Designing an antibody against a Vibrionaceae G domain-containing protein

One glutamate stands out at the binding site on this G domain-containing protein from Vibrionaceae: it sits on a helix, ringed by a heavy-chain loop of the starting antibody Fv. All structures and outcomes here come from computer prediction, with nothing measured in a lab.

Target sequence: MENMSENNLICVLYGSSNTGKTTSLRLLAKKLEQIAIAIASITIPNEDDFAVTFILKNKKIGIITGGDDRGAIESGLTQINNNRRCDIIFCASRTKGQTTDFLNETFKKEELRWITNMYVYGNNDEQAFLCNQSVSDFLYNSLLLELAV

Starting antibody: VH: EVQLLESGGGLVQPGGSLRLSCAASGFTSDKSNMSWVRQAPGKGLEWVSSISFLFSNTYYADSVKGRFTISRDNSKNTLYLQMNSLRAEDTAVYYCARLEVRNSGSDILKLVWGQGTTVTVSS VL: QAVLTQPASLSASPGASASLTCTLRSGIDVGDQDIYWYQQKPGSPPQYLLRYYSDSDKQQGSGVPSRFSGSKDASANAGILLISGLQSEDEADYYCMILEVRGLVFGGGTKLTVL

Folding the sequences together gives this model.
């Protein structure tokens, strides 16, 4: 029953801006495309961000890459939950402020899973990439465990 | 409503090449997974190739890997199938299929089919 | 082993019901799959009939009569297309399909004859 899914899981990758959250979520989408069918996307204004849905084992999985702007999160949620709500959503937020407030106001506490972004301050490009890959692998494997796959 | 029209079929000798095209028409700006499906005379439907919309990953049936190449030109709203090293068993009607992203009251996926284009590989 | 198995043919009388099966190979649970059904008449491309996942998550194709319905038999690991009140125009080939990450997987098709 789709209404029973209203208490579905929202996985929030939260952290300071410019710490690779968008890149990590984009890498998650790339991993998912290898095992799941992508069914919708929107382009967010800077074209580096998107919201997309996937079907895997008849579960609807959403990814929203923009996390520094409440409007991007809100627009992404509206689009990916169109018609049928997602069973699991991955999105991003800052550590506090408008994006965090919006998510806490919109979803029940038990629906939210807050995941601390991993980042090495003062890093170089190689260290940043390693962090993004590691975060995306964690999110991906967490998804597989959640779906019992 | 999107309509699909295949073209580029014809008679070709074994070892030859053909390029199939699938023009989409209608008022759509969405991106969709697209596929080629074929049906040999008197046989069932056989999936041939697919291209994903998000990252343009390509997939091929084992029977065509290394010989066929799927591609798309989003500016022309056209899907292609380049067929090389053709064999008699490639003789079929080739259908273009688009995975419908939205349907009334649901985002349930279904295929929208073209009318097909006939490829005959014969000596 | 074929991923989707359908009987090659089935016959039924006008006004009767026909039950067309689509059996999934061991290792793929029918409970996890959207099962798509297509009708094909000679000289025409396949036409979408319906999708069935569950009684609460299903879709009838546009213009498809309500006498076409989907279901599943979990004990047989099969999707089922039921056609009630058979009419002569229902004589056709029927294909089941599932979506996989690589693309589309079709059953071999069932030729339905209405005698």

H: and L: mark heavy- and light-chain residues, and unprefixed residues belong to the target. Numbering is sequential along each chain.

The glutamate, Glu33, makes hydrogen bonds with H:Ser52, H:Asn57 and the backbone of H:Phe55, all in CDR-H2. CDR-H3 and CDR-L3 cover the nonpolar stretch from Ile35 to Ala40. Each mutant is built on and compared with the current lead, initially the starting antibody.

Does the H:Tyr59Pro + H:Asp107Thr mutant retain less affinity than the current lead? Yes, it is predicted to retain far less. H:Tyr59 hydrogen-bonds to the Glu33 backbone, and H:Asp107 in CDR-H3 forms a salt bridge with Lys60. The mutant has no reliable pose, but proline cannot donate that bond and threonine lacks the charge, so either loss could matter.

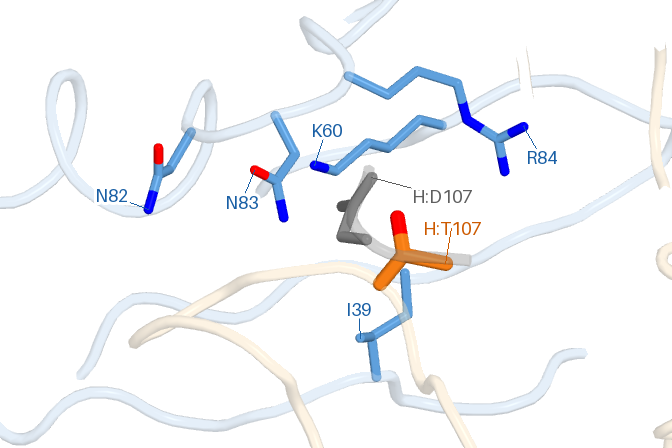
H:Asp107Thr is shown near Ile39, Lys60 and Arg84, with the old side chain gray, the new one orange and target residues blue. The close-ups each come from a single predicted structure, whose polar contacts are dashed; the discussion ignores those that don't recur across predictions.

What does H:Leu54Lys + H:Gly105Arg + L:Asp32Glu do to the strength of the complex? It greatly weakens the modelled complex. H:Leu54 rests against Val52, whereas H:Gly105 has no steady contact and L:Asp32 only grazes Asn58. The new contacts are uncertain, though putting lysine's charge against a nonpolar strand is a plausible cause.

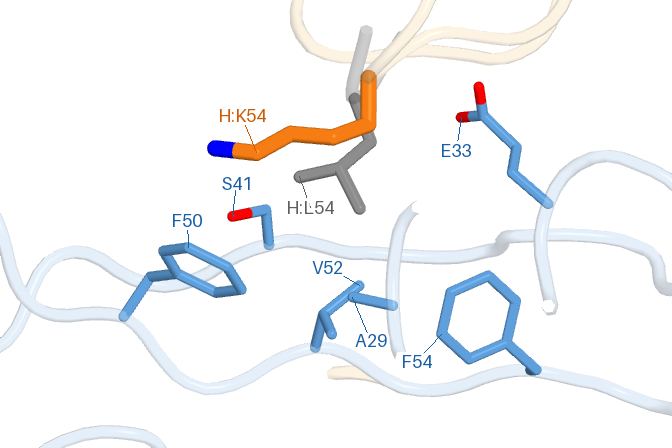
H:Leu54Lys is shown with Glu33, Phe50 and Val52.

Would swapping in L:Tyr53Lys + L:Leu99His be an upgrade for binding? No, it is a predicted downgrade. The CDR-L2 tyrosine lies against Asn58, which lysine hardly reaches. In CDR-L3, histidine keeps leucine's contact with Ile37, but its polar ring may suit that hydrocarbon side chain less well.

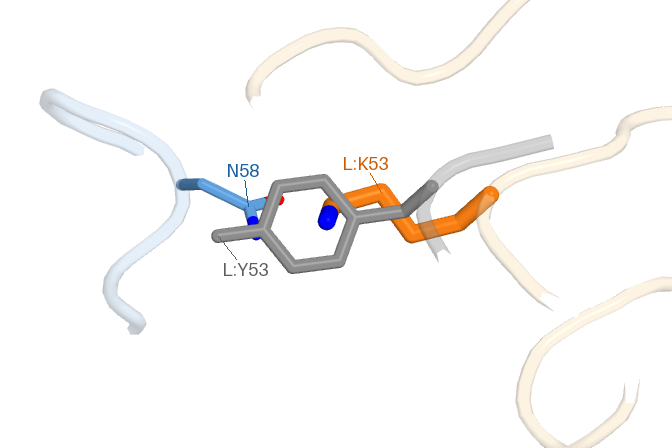
L:Tyr53Lys is shown beside Asn58.

Is the binder weaker or stronger with H:Asn103Trp + H:Ser106Leu + L:Ser56Phe? It is predicted to be much weaker. Of the original residues, only H:Ser106 even brushes the target, at Asn83. The mutant cannot be placed reliably, and these sparse contacts do not explain the drop.

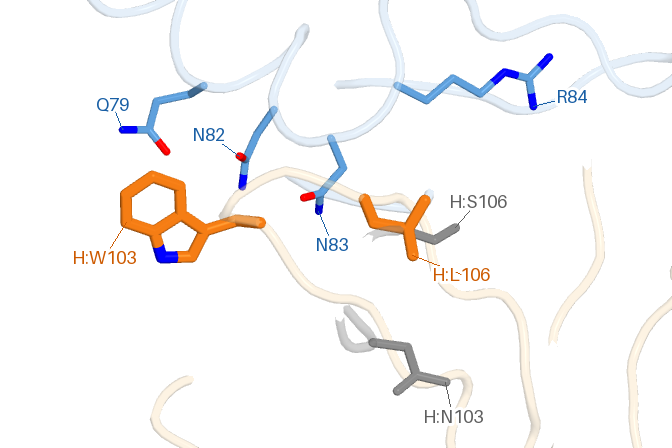
H:Asn103Trp + H:Ser106Leu is overlaid on the earlier design's pose near Gln79, Asn82, Asn83 and Arg84.

Does H:Gly105Glu + H:Asp107Pro leave binding intact? No, it impairs predicted binding. Proline removes the acid that pairs with Lys60, and replacing the noncontacting glycine as well may restrict the shapes open to CDR-H3. With no dependable pose, both explanations remain inferences.

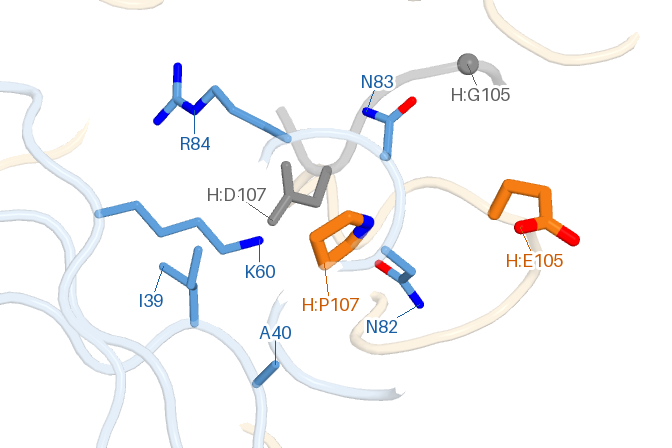
H:Gly105Glu + H:Asp107Pro is shown with Ile39, Lys60 and Asn83.

Does H:Asn57Ile + L:Leu99Trp leave less affinity than the current lead has? Yes, computed affinity falls sharply. Isoleucine cannot reproduce asparagine's side-chain hydrogen bond to Glu33, and tryptophan may be too bulky where leucine meets Ile37. No clear pose emerges, and the two effects cannot be separated.

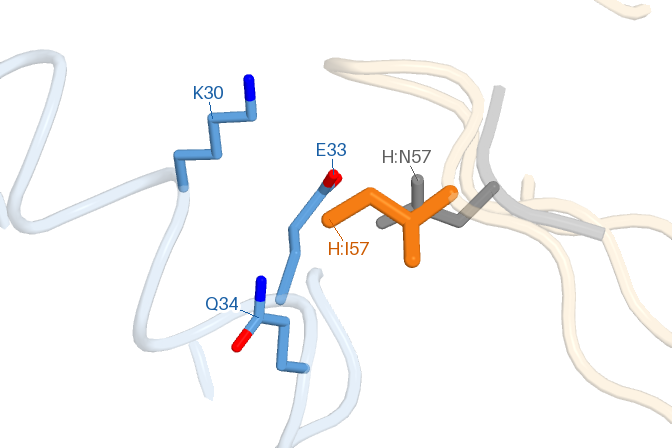
H:Asn57Ile is shown with Lys30, Glu33 and Gln34.

What does L:Ser56Tyr + L:Leu99Phe do to the complex? It weakens it in the prediction. L:Ser56 has no steady partner, so suspicion falls on L:Leu99, where a flat ring may fit Ile37 less well than a branched chain. The mutant's placement is too uncertain to confirm this.

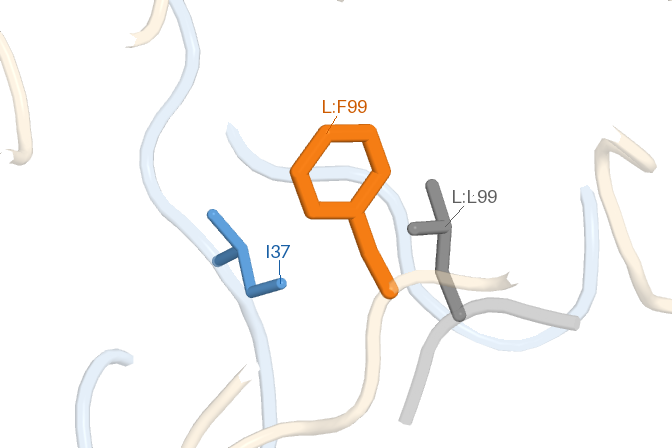
L:Leu99Phe is shown beside Ile37.

Suppose the binder carries L:Asp34Thr + L:Ser56Tyr + L:Asp57Glu. Is that an upgrade? No, predicted binding is more of a wash. L:Glu57 forms a salt bridge with Arg84, which the shorter aspartate only grazes, and L:Thr34 gains a faint contact with Asn58. However, H:Tyr59 loses its bond to the Glu33 backbone, perhaps cancelling the gain. L:Tyr56 makes no steady contact, and its being tolerated here casts further suspicion on L:Leu99Phe in the previous mutant. The current lead stays.

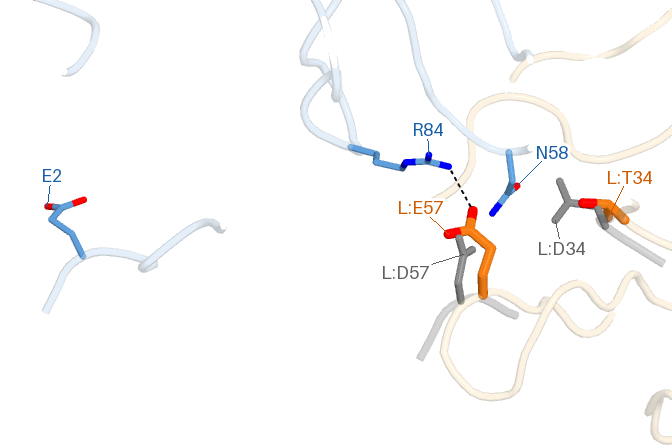
L:Asp34Thr + L:Asp57Glu is shown with Glu2, Asn58 and Arg84.

Weaker or stronger: the binder with H:Gly105Lys + H:Ser106Asn + L:Leu99Phe? Far weaker, by prediction. The original heavy-chain pair offers only a light touch on Asn83, while the leucine against Ile37 is again replaced. That loss may contribute, but there is no trustworthy pose, and the CDR-H3 substitutions could share the blame.

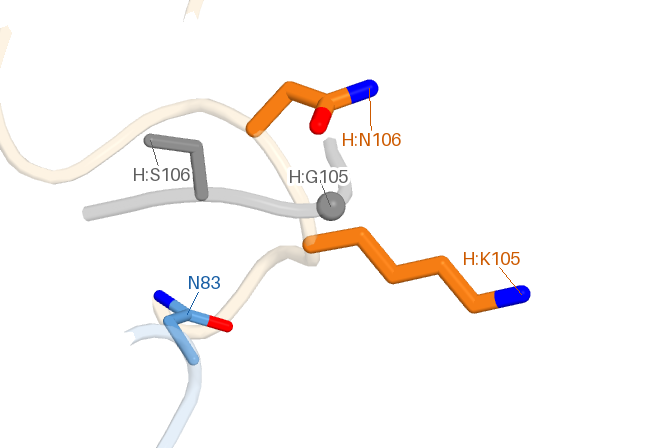
H:Gly105Lys + H:Ser106Asn is shown near Asn83.

Does binding survive H:Asn33Leu + L:Asp57Thr intact? No, modelled binding is severely impaired. H:Asn33 in CDR-H1 skims Ile37 and Ala38, and L:Asp57 skims Arg84. The mutant has no settled pose. An amide near the target's backbone or an acid near arginine may be useful, but such faint contacts hardly explain so large a loss.

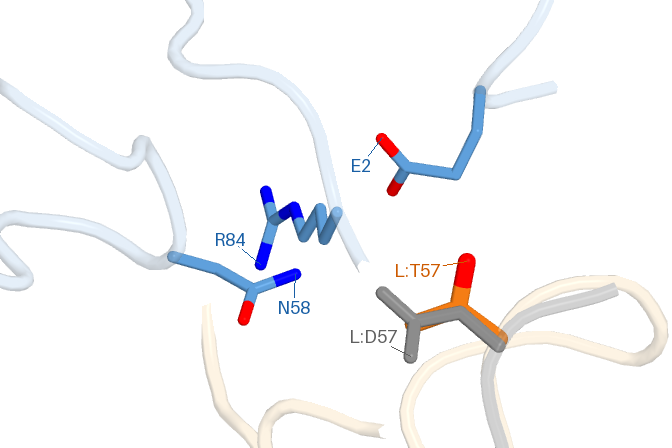
L:Asp57Thr is overlaid on the earlier design's pose near Glu2, Asn58 and Arg84.

Does the H:Ser52Asp + L:Ser56Val mutant retain less affinity? Yes, it is expected to retain much less. H:Ser52 sits against Glu33 and hydrogen-bonds to it, while L:Ser56 has no regular contact. Aspartate would replace a donor with a negative charge beside the glutamate, so repulsion is a likely cause, although the mutant's pose is unresolved.

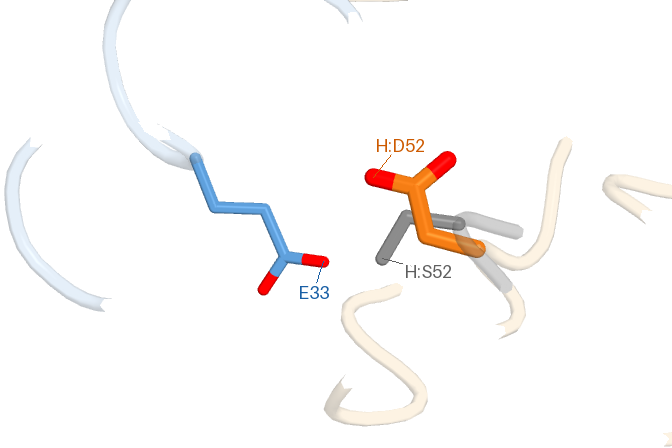
H:Ser52Asp is shown beside Glu33.

What does H:Ser106Glu + L:Glu100Gln + L:Val101Pro do to the strength of the complex? It strengthens the modelled complex, and this mutant becomes the current lead. Proline keeps valine's contacts with Ile35 and Ala36 and adds Gln34, perhaps also steadying CDR-L3 at the end of the helix. H:Glu106 and L:Gln100 only brush Asn83 and Ile37 respectively, like their predecessors, and H:Phe55 loses its backbone bond to Glu33. No single substitution can be credited.

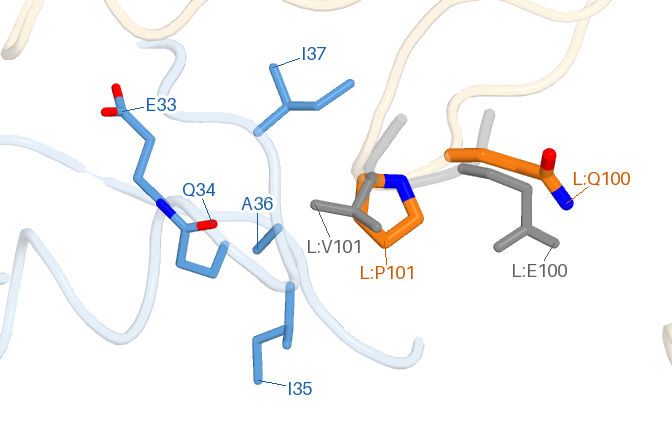
L:Glu100Gln + L:Val101Pro is shown with Gln34, Ile35, Ala36 and Ile37.

Would H:Phe53Tyr + L:Asp57Ala be an upgrade for binding? No, it is a computed downgrade. Phenylalanine nestles among Ala38, Ala40 and Val52, whereas tyrosine lies against Ser41 and hydrogen-bonds to it. The new bond may not repay the lost nonpolar packing. L:Ala57 grazes Asn58 as the aspartate does, though its missing charge could also count.

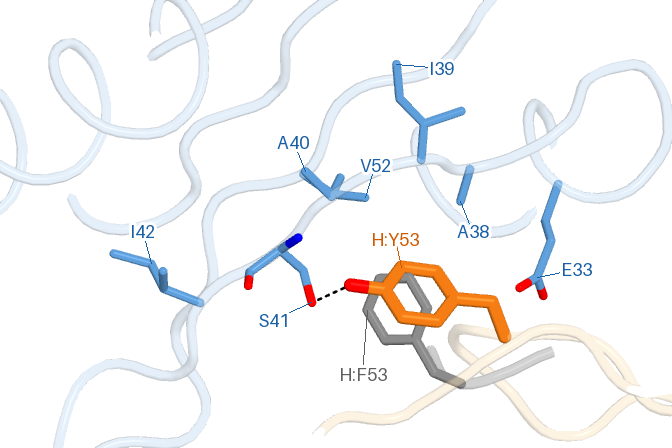
H:Phe53Tyr is shown with Ala38, Ala40, Ser41 and Val52.

Is the binder weaker or stronger with H:Leu54Met + L:Pro101Leu? It is predicted to be weaker. H:Leu54 touches both Phe50 and Val52, but methionine keeps only Phe50. L:Leu101 trades proline's packing for a backbone hydrogen bond with Ile37. The pose shifts, bringing H:Tyr59 to Ile37, H:Ile108 to Ala40 and L:Asp32 to Asn58, while parting H:Phe53 from Ala38 and L:Tyr53 from Asn58. The gains apparently do not make up for the losses.

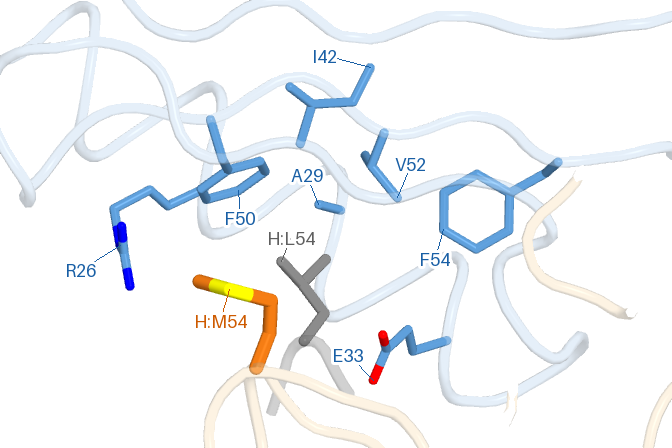
H:Leu54Met is shown with Ala29, Glu33, Phe50 and Val52.

Does H:Leu99Phe + H:Gly105Gln leave binding intact? Yes, and predicted binding improves, so both substitutions join the current lead. Phenylalanine gives up leucine's faint touch on Ile37, and glutamine skims Asn82 where glycine skims Asn83. These contacts do not explain the gain, which might come from the shape of CDR-H3.

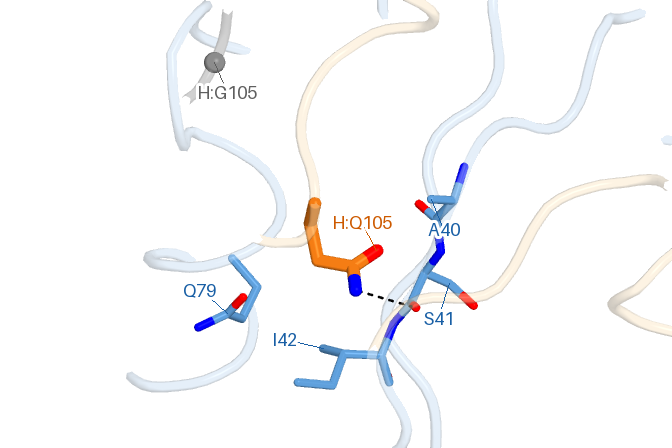
H:Gly105Gln is shown near Ala40, Ser41, Ile42 and Gln79, with the earlier binder overlaid on the mutant's pose.

Does the L:Arg102Thr + L:Gly103Tyr mutant retain less affinity than the current lead? No, it is predicted to hold more, and both substitutions are kept. Neither original residue has a steady contact, nor does the tyrosine, but the compact threonine settles against Ile35. The pose shifts: H:Asn33 and H:Ser52 now press on Ile37, and H:Asn33 hydrogen-bonds to the Ala38 backbone. Meanwhile H:Asn57 loses its earlier bond to Glu33, L:Tyr53 leaves Asn58, and L:Leu99 leaves Ile37. The benefit may lie in this overall reseating.

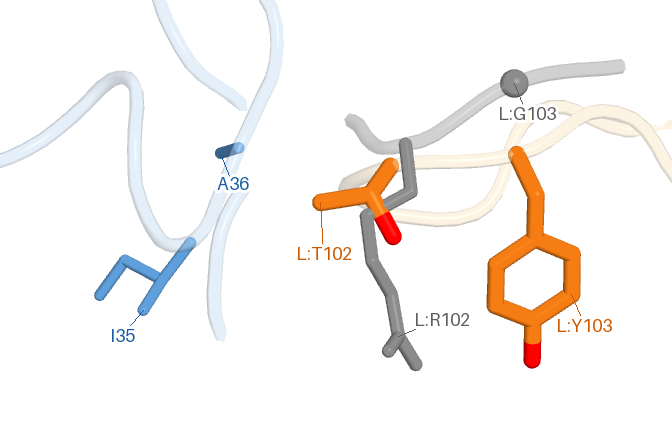
L:Arg102Thr + L:Gly103Tyr is shown near Ile35 and Ala36, with the earlier binder overlaid on the mutant's pose.

Which design is best overall? It is this last mutant, carrying H:Leu99Phe + H:Gly105Gln + H:Ser106Glu + L:Glu100Gln + L:Val101Pro + L:Arg102Thr + L:Gly103Tyr. Its interface is confidently modelled, and its predicted binding is far better than the starting antibody's.

Final antibody: VH: EVQLLESGGGLVQPGGSLRLSCAASGFTSDKSNMSWVRQAPGKGLEWVSSISFLFSNTYYADSVKGRFTISRDNSKNTLYLQMNSLRAEDTAVYYCARFEVRNSQEDILKLVWGQGTTVTVSS VL: QAVLTQPASLSASPGASASLTCTLRSGIDVGDQDIYWYQQKPGSPPQYLLRYYSDSDKQQGSGVPSRFSGSKDASANAGILLISGLQSEDEADYYCMILQPTYLVFGGGTKLTVL

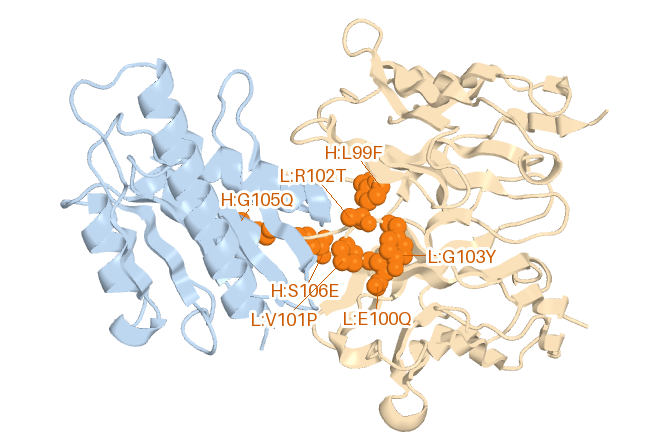
The whole final complex is shown with the target pale blue, the binder pale orange and side chains that differ from the start as orange spheres.

What does this target want from a binder? Around Glu33, the predictions favor neutral hydrogen-bond donors: H:Ser52 for the glutamate itself, and H:Asn57 and H:Tyr59 for its backbone. Next to these they favor nonpolar side chains, with H:Phe53 on Ala38 and Val52, H:Leu54 spanning Phe50 and Val52, and H:Phe55 along the helix. From Ile35 to Ile39, they favor compact L:Pro101 and L:Thr102, the amide of H:Asn33 and nonpolar H:Leu109.

The target's basic residues are met by acids. H:Asp107 pairs with Lys60, and in the final pose L:Asp34 and L:Asp57 pair with Arg84, despite the like charge of L:Arg51 nearby.

The predictions argue against an acid at H:Ser52, a charge at H:Leu54, a hydroxyl on H:Phe53, removal of the Lys60 salt bridge and, at least in the starting pose, a ring in place of L:Leu99. Because every mutant combines substitutions, each of these preferences is an inference.